Client: The target is a DUF7683 domain-containing protein from Pseudomonas: MRYFLEAFDAETEFLVFEVEVPASFEKELTEIMGWNEEQFGFEGYDLNEQKLSLIERLIGKRLADPRYTFQLTCNL

The starting nanobody, numbered sequentially, is: QVQLVESGGGLVQPRGSLRLSCAASGFTQSIKATSWYRQAPGKEREMVSTIRSINDITNYSDSVKGRFTISRDNAKNTVYLHMNSLKPEDTAVYYCNARRKNDEPWGQGTQVTVSS

Folding the sequences together gives this model.
Amino acid sequence: MRYFLEAFDAETEFLVFEVEVPASFEKELTEIMGWNEEQFGFEGYDLNEQKLSLIERLIGKRLADPRYTFQLTCNL
Amino acid sequence: QVQLVESGGGLVQPRGSLRLSCAASGFTQSIKATSWYRQAPGKEREMVSTIRSINDITNYSDSVKGRFTISRDNAKNTVYLHMNSLKPEDTAVYYCNARRKNDEPWGQGTQVTVSS
């Protein structure tokens, strides 16, 4: 399972950039997202400010910007 | 709003090669990733390979690593699967899938048959 933090243009909804979240953080992602079931690899989760901030701390990056909306995506 | 058409399937001898094509049309800028899946008779559909649109990062299932290569031609809005060293186990319907923010359109599939 590969995880991506994806930024979409708030107006067009096109993907602008993405950052891979290392799979070694899967346990932390599960806690942050509150997952109680397996992910299948086609999921995309909209992130609120709190969840985005927690993931930013995991990966050591500052990405929040009002131009973007963010998803955490699960990928095979 | 995105349509996918696969081509290039056929009958091939073991250790042979094929190139599959996945041509995308419509709102192709919205595609985040393009993947090949396959489904053999009596088996579940499985991921084969993925290429990400923004950075061309690729991923392969263990069963095809070193034998298959995924590539993208942006000018043609086409993703290829170069299949080498084919085995009877590679016999399946191969499907193209485009991942977008809110949906995952699929092609209709192309049959690959590796004779024994």
């Amino acid at each position: 399972m590969r995880y991506f933090l994806e930024a979409f243009d708030a107006e067009t909804e096109f993907l602008v950039f993405e950052v891979e979240v290392p799979a070694s953080f899967e346990k932390e992602l599960t806690e942050i997202m509150g997952w109680n079931e397996e992910q299948f690899g086609f999921e995309g989760y909209d992130l609120n400010e709190q969840k985005l901030s927690l993931i930013e701390r995991l990966i050591g990056k500052r990405l929040a910007d009002p131009r973007y909306t963010f998803q955490l995506t699960c990928n095979l | 709003q995105v349509q996918l058409v696969e081509s290039g399937g056929g009958l091939v001898q073991p250790r042979g090669s094929l190139r599959l094509s996945c041509a995308a049309s419509g709102f192709t800028q919205s595609i985040k990733a393009t993947s090949w899946y396959r489904q053999a008779p009596g088996k579940e559909r499985e991921m084969v390979s993925t290429i990400r649109s923004i950075n061309d990062i690729t991923n392969y299932s263990d069963s095809v690593k070193g034998r298959f290569t995924i590539s993208r031609d942006n000018a043609k809005n086409t993703v290829y699967l170069h299949m080498n060293s084919l085995k009877p186990e590679d016999t399946a319907v191969y499907y193209c899938n485009a991942r977008r923010k809110n949906d995952e359109p699929w092609g209709q599939g192309t049959q690959v048959t590796v004779s024994s």

Consultant: All structures and effects discussed here are computed, from predicted models assessed at the interface, rather than measured.

Client: The first trial is N59Y/R99F. Binder N59 hydrogen-bonds to target L76's backbone, and binder R99 to target N75 and the backbone of G41, F42, E43 and C74.

Consultant: It ranks far lower, with no reliable binding position. Phenylalanine cannot supply arginine's hydrogen bonds, a likely cost, though N59Y may contribute.

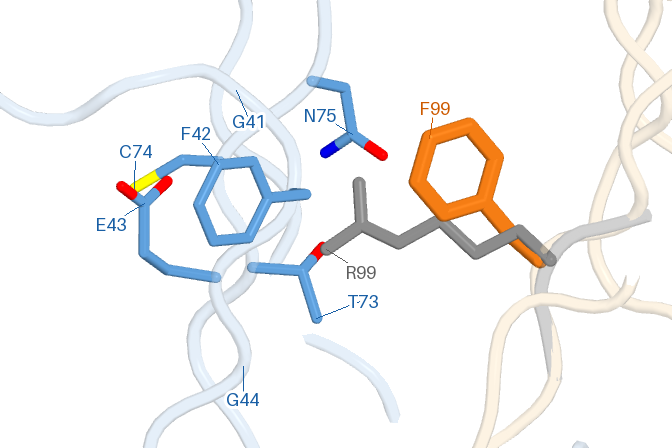
R99F laid onto the earlier pose near target G41–G44 and T73–N75, with old side chains gray, new ones orange and target residues blue. Throughout, dashed lines are the polar contacts of just the one model drawn; a bond that most other predictions lack is treated as absent in the text.

Client: What about T50V/T58D in CDR2? T50 has no consistent contact, and T58 grazes target R2.

Consultant: The ranking is essentially unchanged, so the starting sequence remains the working design. V50 only brushes target L76 and D58 target R2, probably too lightly to matter.

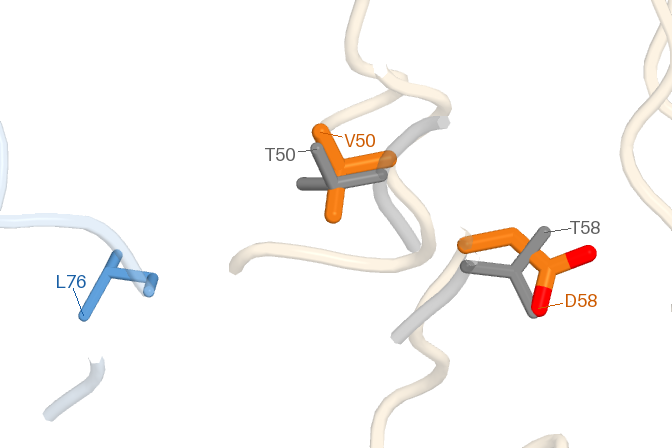
T50V/T58D, shown with target L76.

Client: And S30N/I57F? S30 in CDR1 skims target F14, and I57 in CDR2 skims target R2.

Consultant: This is computed to be strongly unfavorable, and the complex becomes uncertain. Such faint original contacts don't explain why.

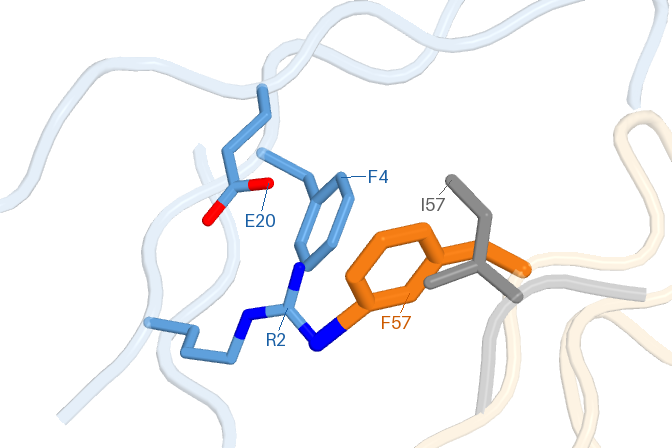
I57F near target R2, F4 and E20.

Client: How does I54T/N55F/E104K fare? I54 rests against target L15 through E18, while N55 brushes target E18 and E104 target F42.

Consultant: It ranks much lower, without a dependable model of the complex. No single mutation can be blamed.

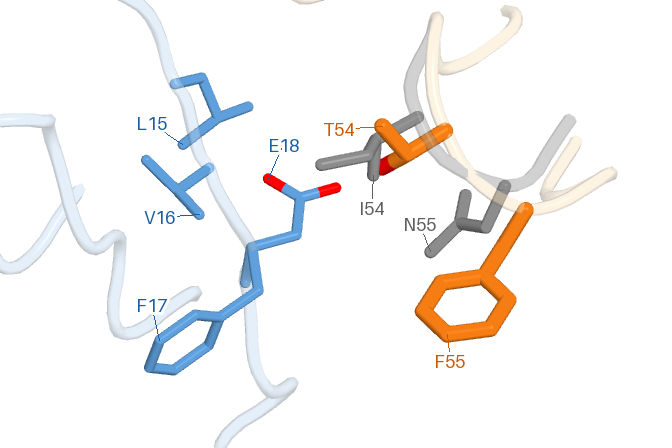
I54T/N55F laid onto the earlier pose beside target L15–E18.

Client: Consider S30N/E104D, where the old residues lightly touch target F14 and F42, respectively.

Consultant: The pair is predicted to weaken binding. N30 leans on target F8, and D104 still only grazes target F42. Binder K101 loses its salt bridge to target E13, which may outweigh the contacts gained in CDR1.

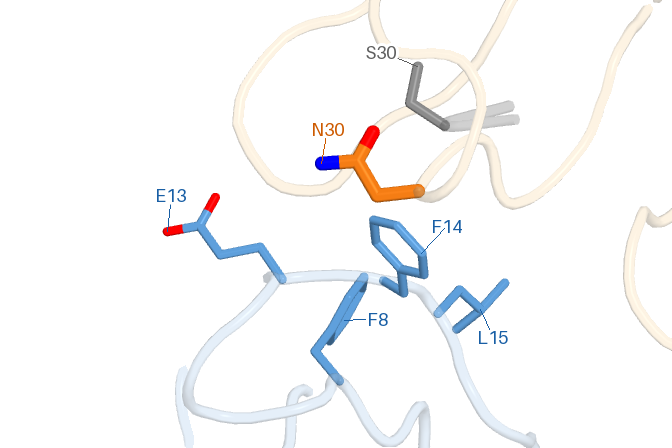
S30N among target F8, E13, F14 and L15.

Client: What about F27R/I57D? F27 in CDR1 lies against target F14, and I57 just reaches target R2.

Consultant: It ranks higher and becomes the working design. R27 keeps the contact with target F14 and adds a hydrogen bond to the T12 backbone. D57 forms a salt bridge with target R2, despite the like-charged E20 nearby. Either new polar link could explain the gain.

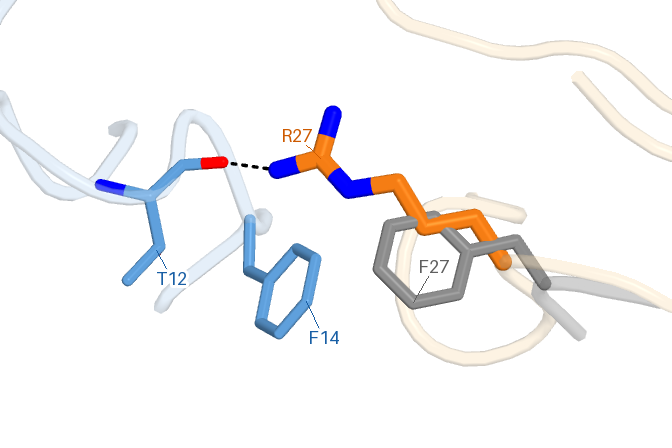
F27R beside target T12 and F14.

Client: And S30R/R52N/E104I? S30 now rests on target F14, and E104 skims target F42. R52 in CDR2 lies on target F4, salt-bridges E6 and E18, and hydrogen-bonds to N75.

Consultant: The combination is computed to be highly unfavorable, with no trustworthy placement. Short, neutral asparagine cannot make those salt bridges, a plausible cause among the three mutations.

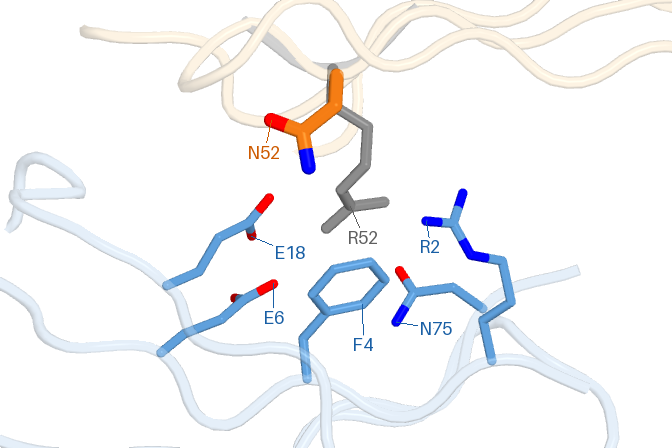
R52N laid onto the earlier pose near target R2, F4, E6, E18 and N75.

Client: How about R52S/D57T? R52 pairs with target E6 and E18, and D57 with target R2.

Consultant: Predicted binding weakens sharply, and the nanobody's position is again uncertain. Both replacements are uncharged, so losing the salt bridges is a likely reason.

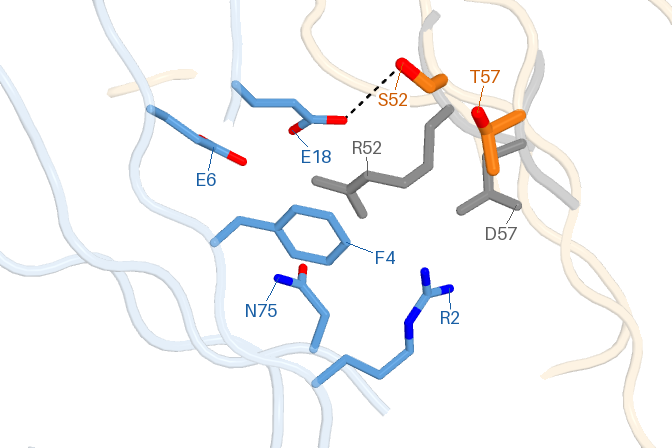
R52S/D57T with target R2, F4, E6, E18 and N75.

Client: What happens with K32S/E104Y? K32 in CDR1 touches target F8 and L15 and salt-bridges E6. E104 in CDR3 grazes target F42.

Consultant: This is predicted to strengthen binding and becomes the working design. S32 hydrogen-bonds to target E6 and still touches L15, while Y104 settles against target F42. Binder Q29 also gains a backbone hydrogen bond with target L15. Aromatic packing may help, though neither mutation is tested alone.

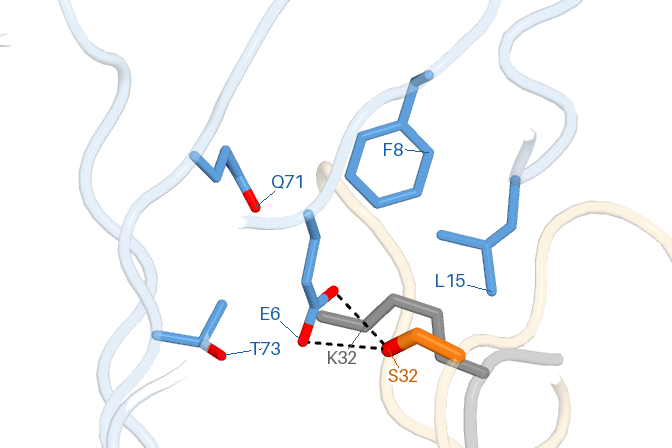
K32S near target E6, F8, L15, Q71 and T73.

Client: And R52E/D57Y? R52 holds target F4, E6, E18 and N75, and D57 pairs with target R2.

Consultant: It ranks lower. E52 touches target N75 but puts its negative charge near E18, and Y57 trades its salt bridge for packing against target R2 and F4. That, plus new binder contacts with target F42, may partly offset the lost charge pairs.

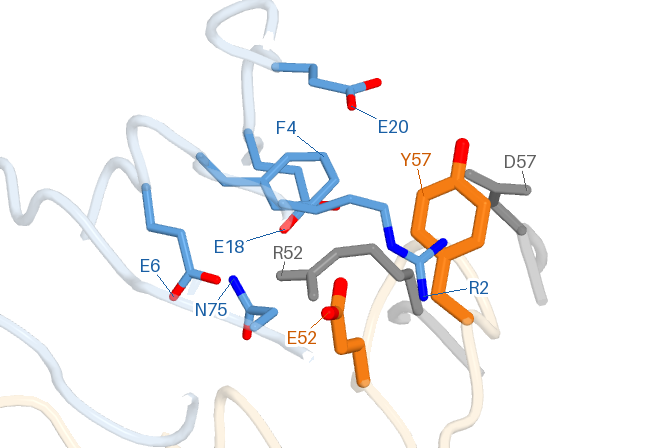
R52E/D57Y among target R2, F4, E6, E18, E20 and N75.

Client: What about R52K/Y104F? R52 spans target E6 and E18, and Y104 lies against target F42.

Consultant: Though chemically conservative, it is computed to be very unfavorable. K52 keeps only the salt bridge to target E18, and F104 merely brushes target F42 and G44. Arginine's broad, flat tip probably matters beyond its charge, and tyrosine's hydroxyl may matter too.

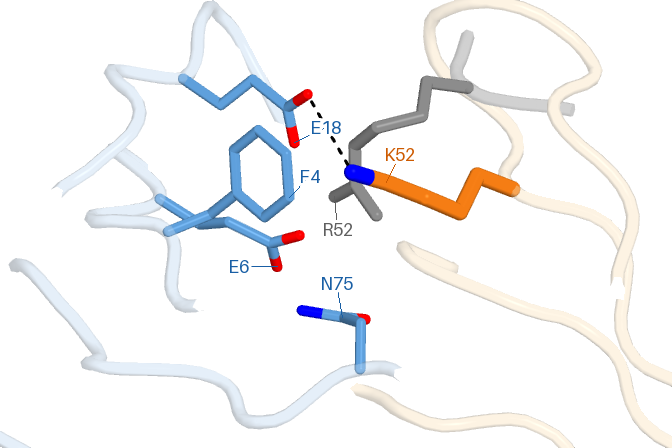
R52K with target F4, E6, E18 and N75.

Client: Consider D57A/N59D. D57 pairs with target R2, and N59 bonds to target L76's backbone.

Consultant: The ranking drops steeply. A57 makes no lasting contact, and D59 takes over the salt bridge to target R2 but gives up L76. Binder Y104 also stops packing against target F42. Moving the charge apparently doesn't repay those losses.

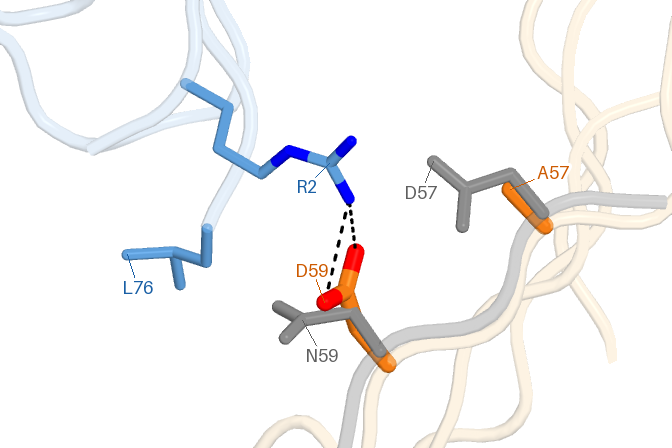
D57A/N59D near target R2 and L76.

Client: How does R27F/I54G do? R27 bonds to target T12's backbone, and I54 covers target L15, F17 and E18.

Consultant: It is predicted to weaken binding. Neither new residue holds a contact. Phenylalanine cannot donate the side-chain hydrogen bond and glycine has no side chain to pack, so both may contribute.

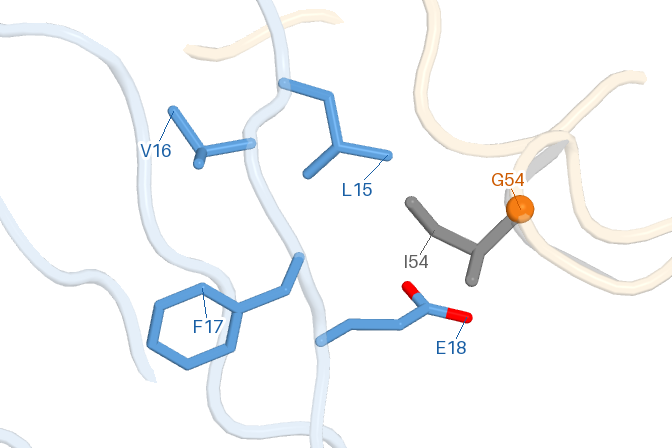
I54G beside target L15–E18.

Client: And R52H/S53N? R52 engages target F4, E6, E18 and N75, while S53 grazes target L15.

Consultant: This ranks far lower. N53 still only grazes target L15. H52 keeps target F4, but makes hydrogen bonds instead of salt bridges to E6 and E18, and loses N75. A shorter, mostly neutral ring seems a poor substitute for arginine.

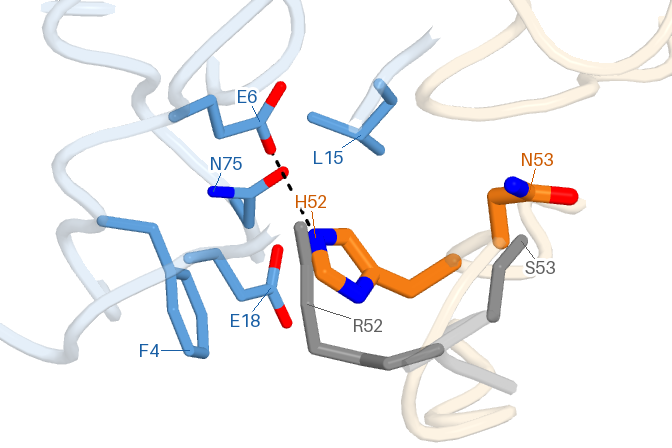
R52H/S53N with target F4, E6, L15, E18 and N75.

Client: What about Q29S/N102L? Q29 rests on target F14 and bonds to L15 through the backbone. N102 in CDR3 hydrogen-bonds to target E13.

Consultant: It is computed to be strongly unfavorable. S29 keeps both contacts, whereas L102 sits against target E13 without bonding to it. Denying that carboxylate a polar partner may be costly, though contacts shift elsewhere too.

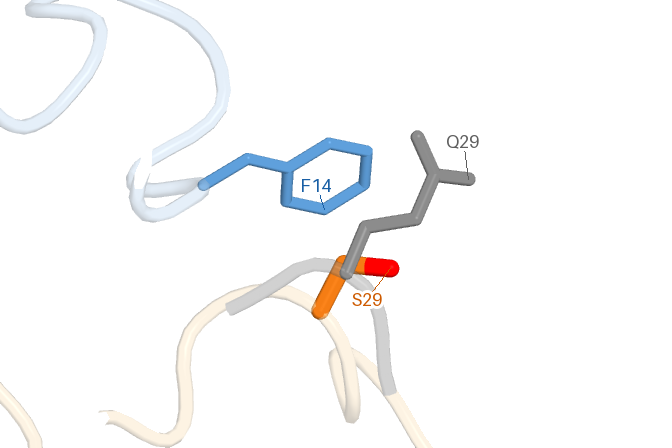
Q29S beside target F14.

Client: And S32F/I54A/D56G? S32 bonds to target E6 and touches L15, I54 covers target L15, F17 and E18, and D56 has no regular partner.

Consultant: It ranks higher and becomes the working design. F32 spreads across target E6, F8, L15 and T73. A54 retains only target E18, G56 makes no lasting contact, and binder Y104 gains a hydrogen bond to target F42's backbone. The ring's wider packing plausibly helps, but the three effects can't be separated.

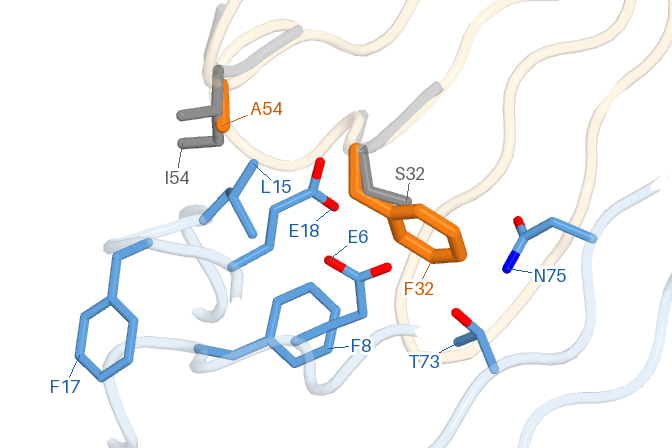
S32F/I54A with target E6, F8, L15, F17, E18, T73 and N75.

Client: Which design is best overall?

Consultant: That one, carrying F27R/K32F/I54A/D56G/I57D/E104Y relative to the start. It ranks far higher than the original, with a confidently predicted interface: QVQLVESGGGLVQPRGSLRLSCAASGRTQSIFATSWYRQAPGKEREMVSTIRSANGDTNYSDSVKGRFTISRDNAKNTVYLHMNSLKPEDTAVYYCNARRKNDYPWGQGTQVTVSS

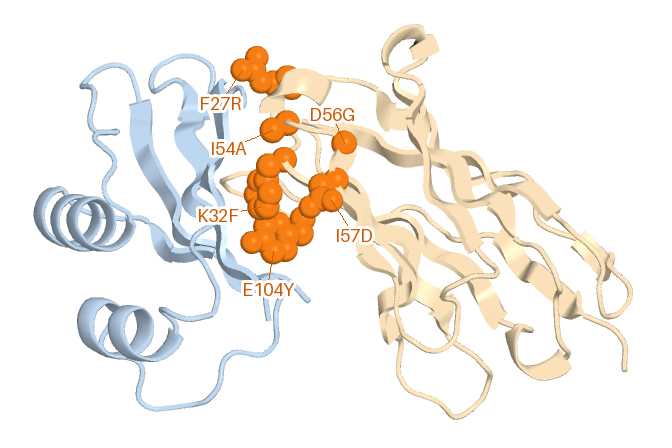
The whole final complex, with the target pale blue, the binder pale orange and side chains that differ from the start as orange spheres.

Client: What does this target want from a binder?

Consultant: The predictions favor arginine at binder position 52, lying on target F4 and linking E6, E18 and N75. Every variant replacing it ranks lower, although each carries other mutations. They also favor keeping binder R99 for the target backbone at F42, E43 and C74, binder N59 for target L76, and binder K101 and N102 as polar partners for target E13.

The higher-ranking combinations add a hydrogen-bond donor at binder 27 for target T12, an acid at binder 57 for target R2, an aromatic ring at binder 32 over target F8 and L15, and tyrosine at binder 104 against target F42. Binder 54 can be as small as alanine, at least alongside F32 and G56.

The predictions argue against swapping the polar anchors for hydrophobic residues, moving the acid from binder 57 to 59, or assuming that lysine can stand in for arginine.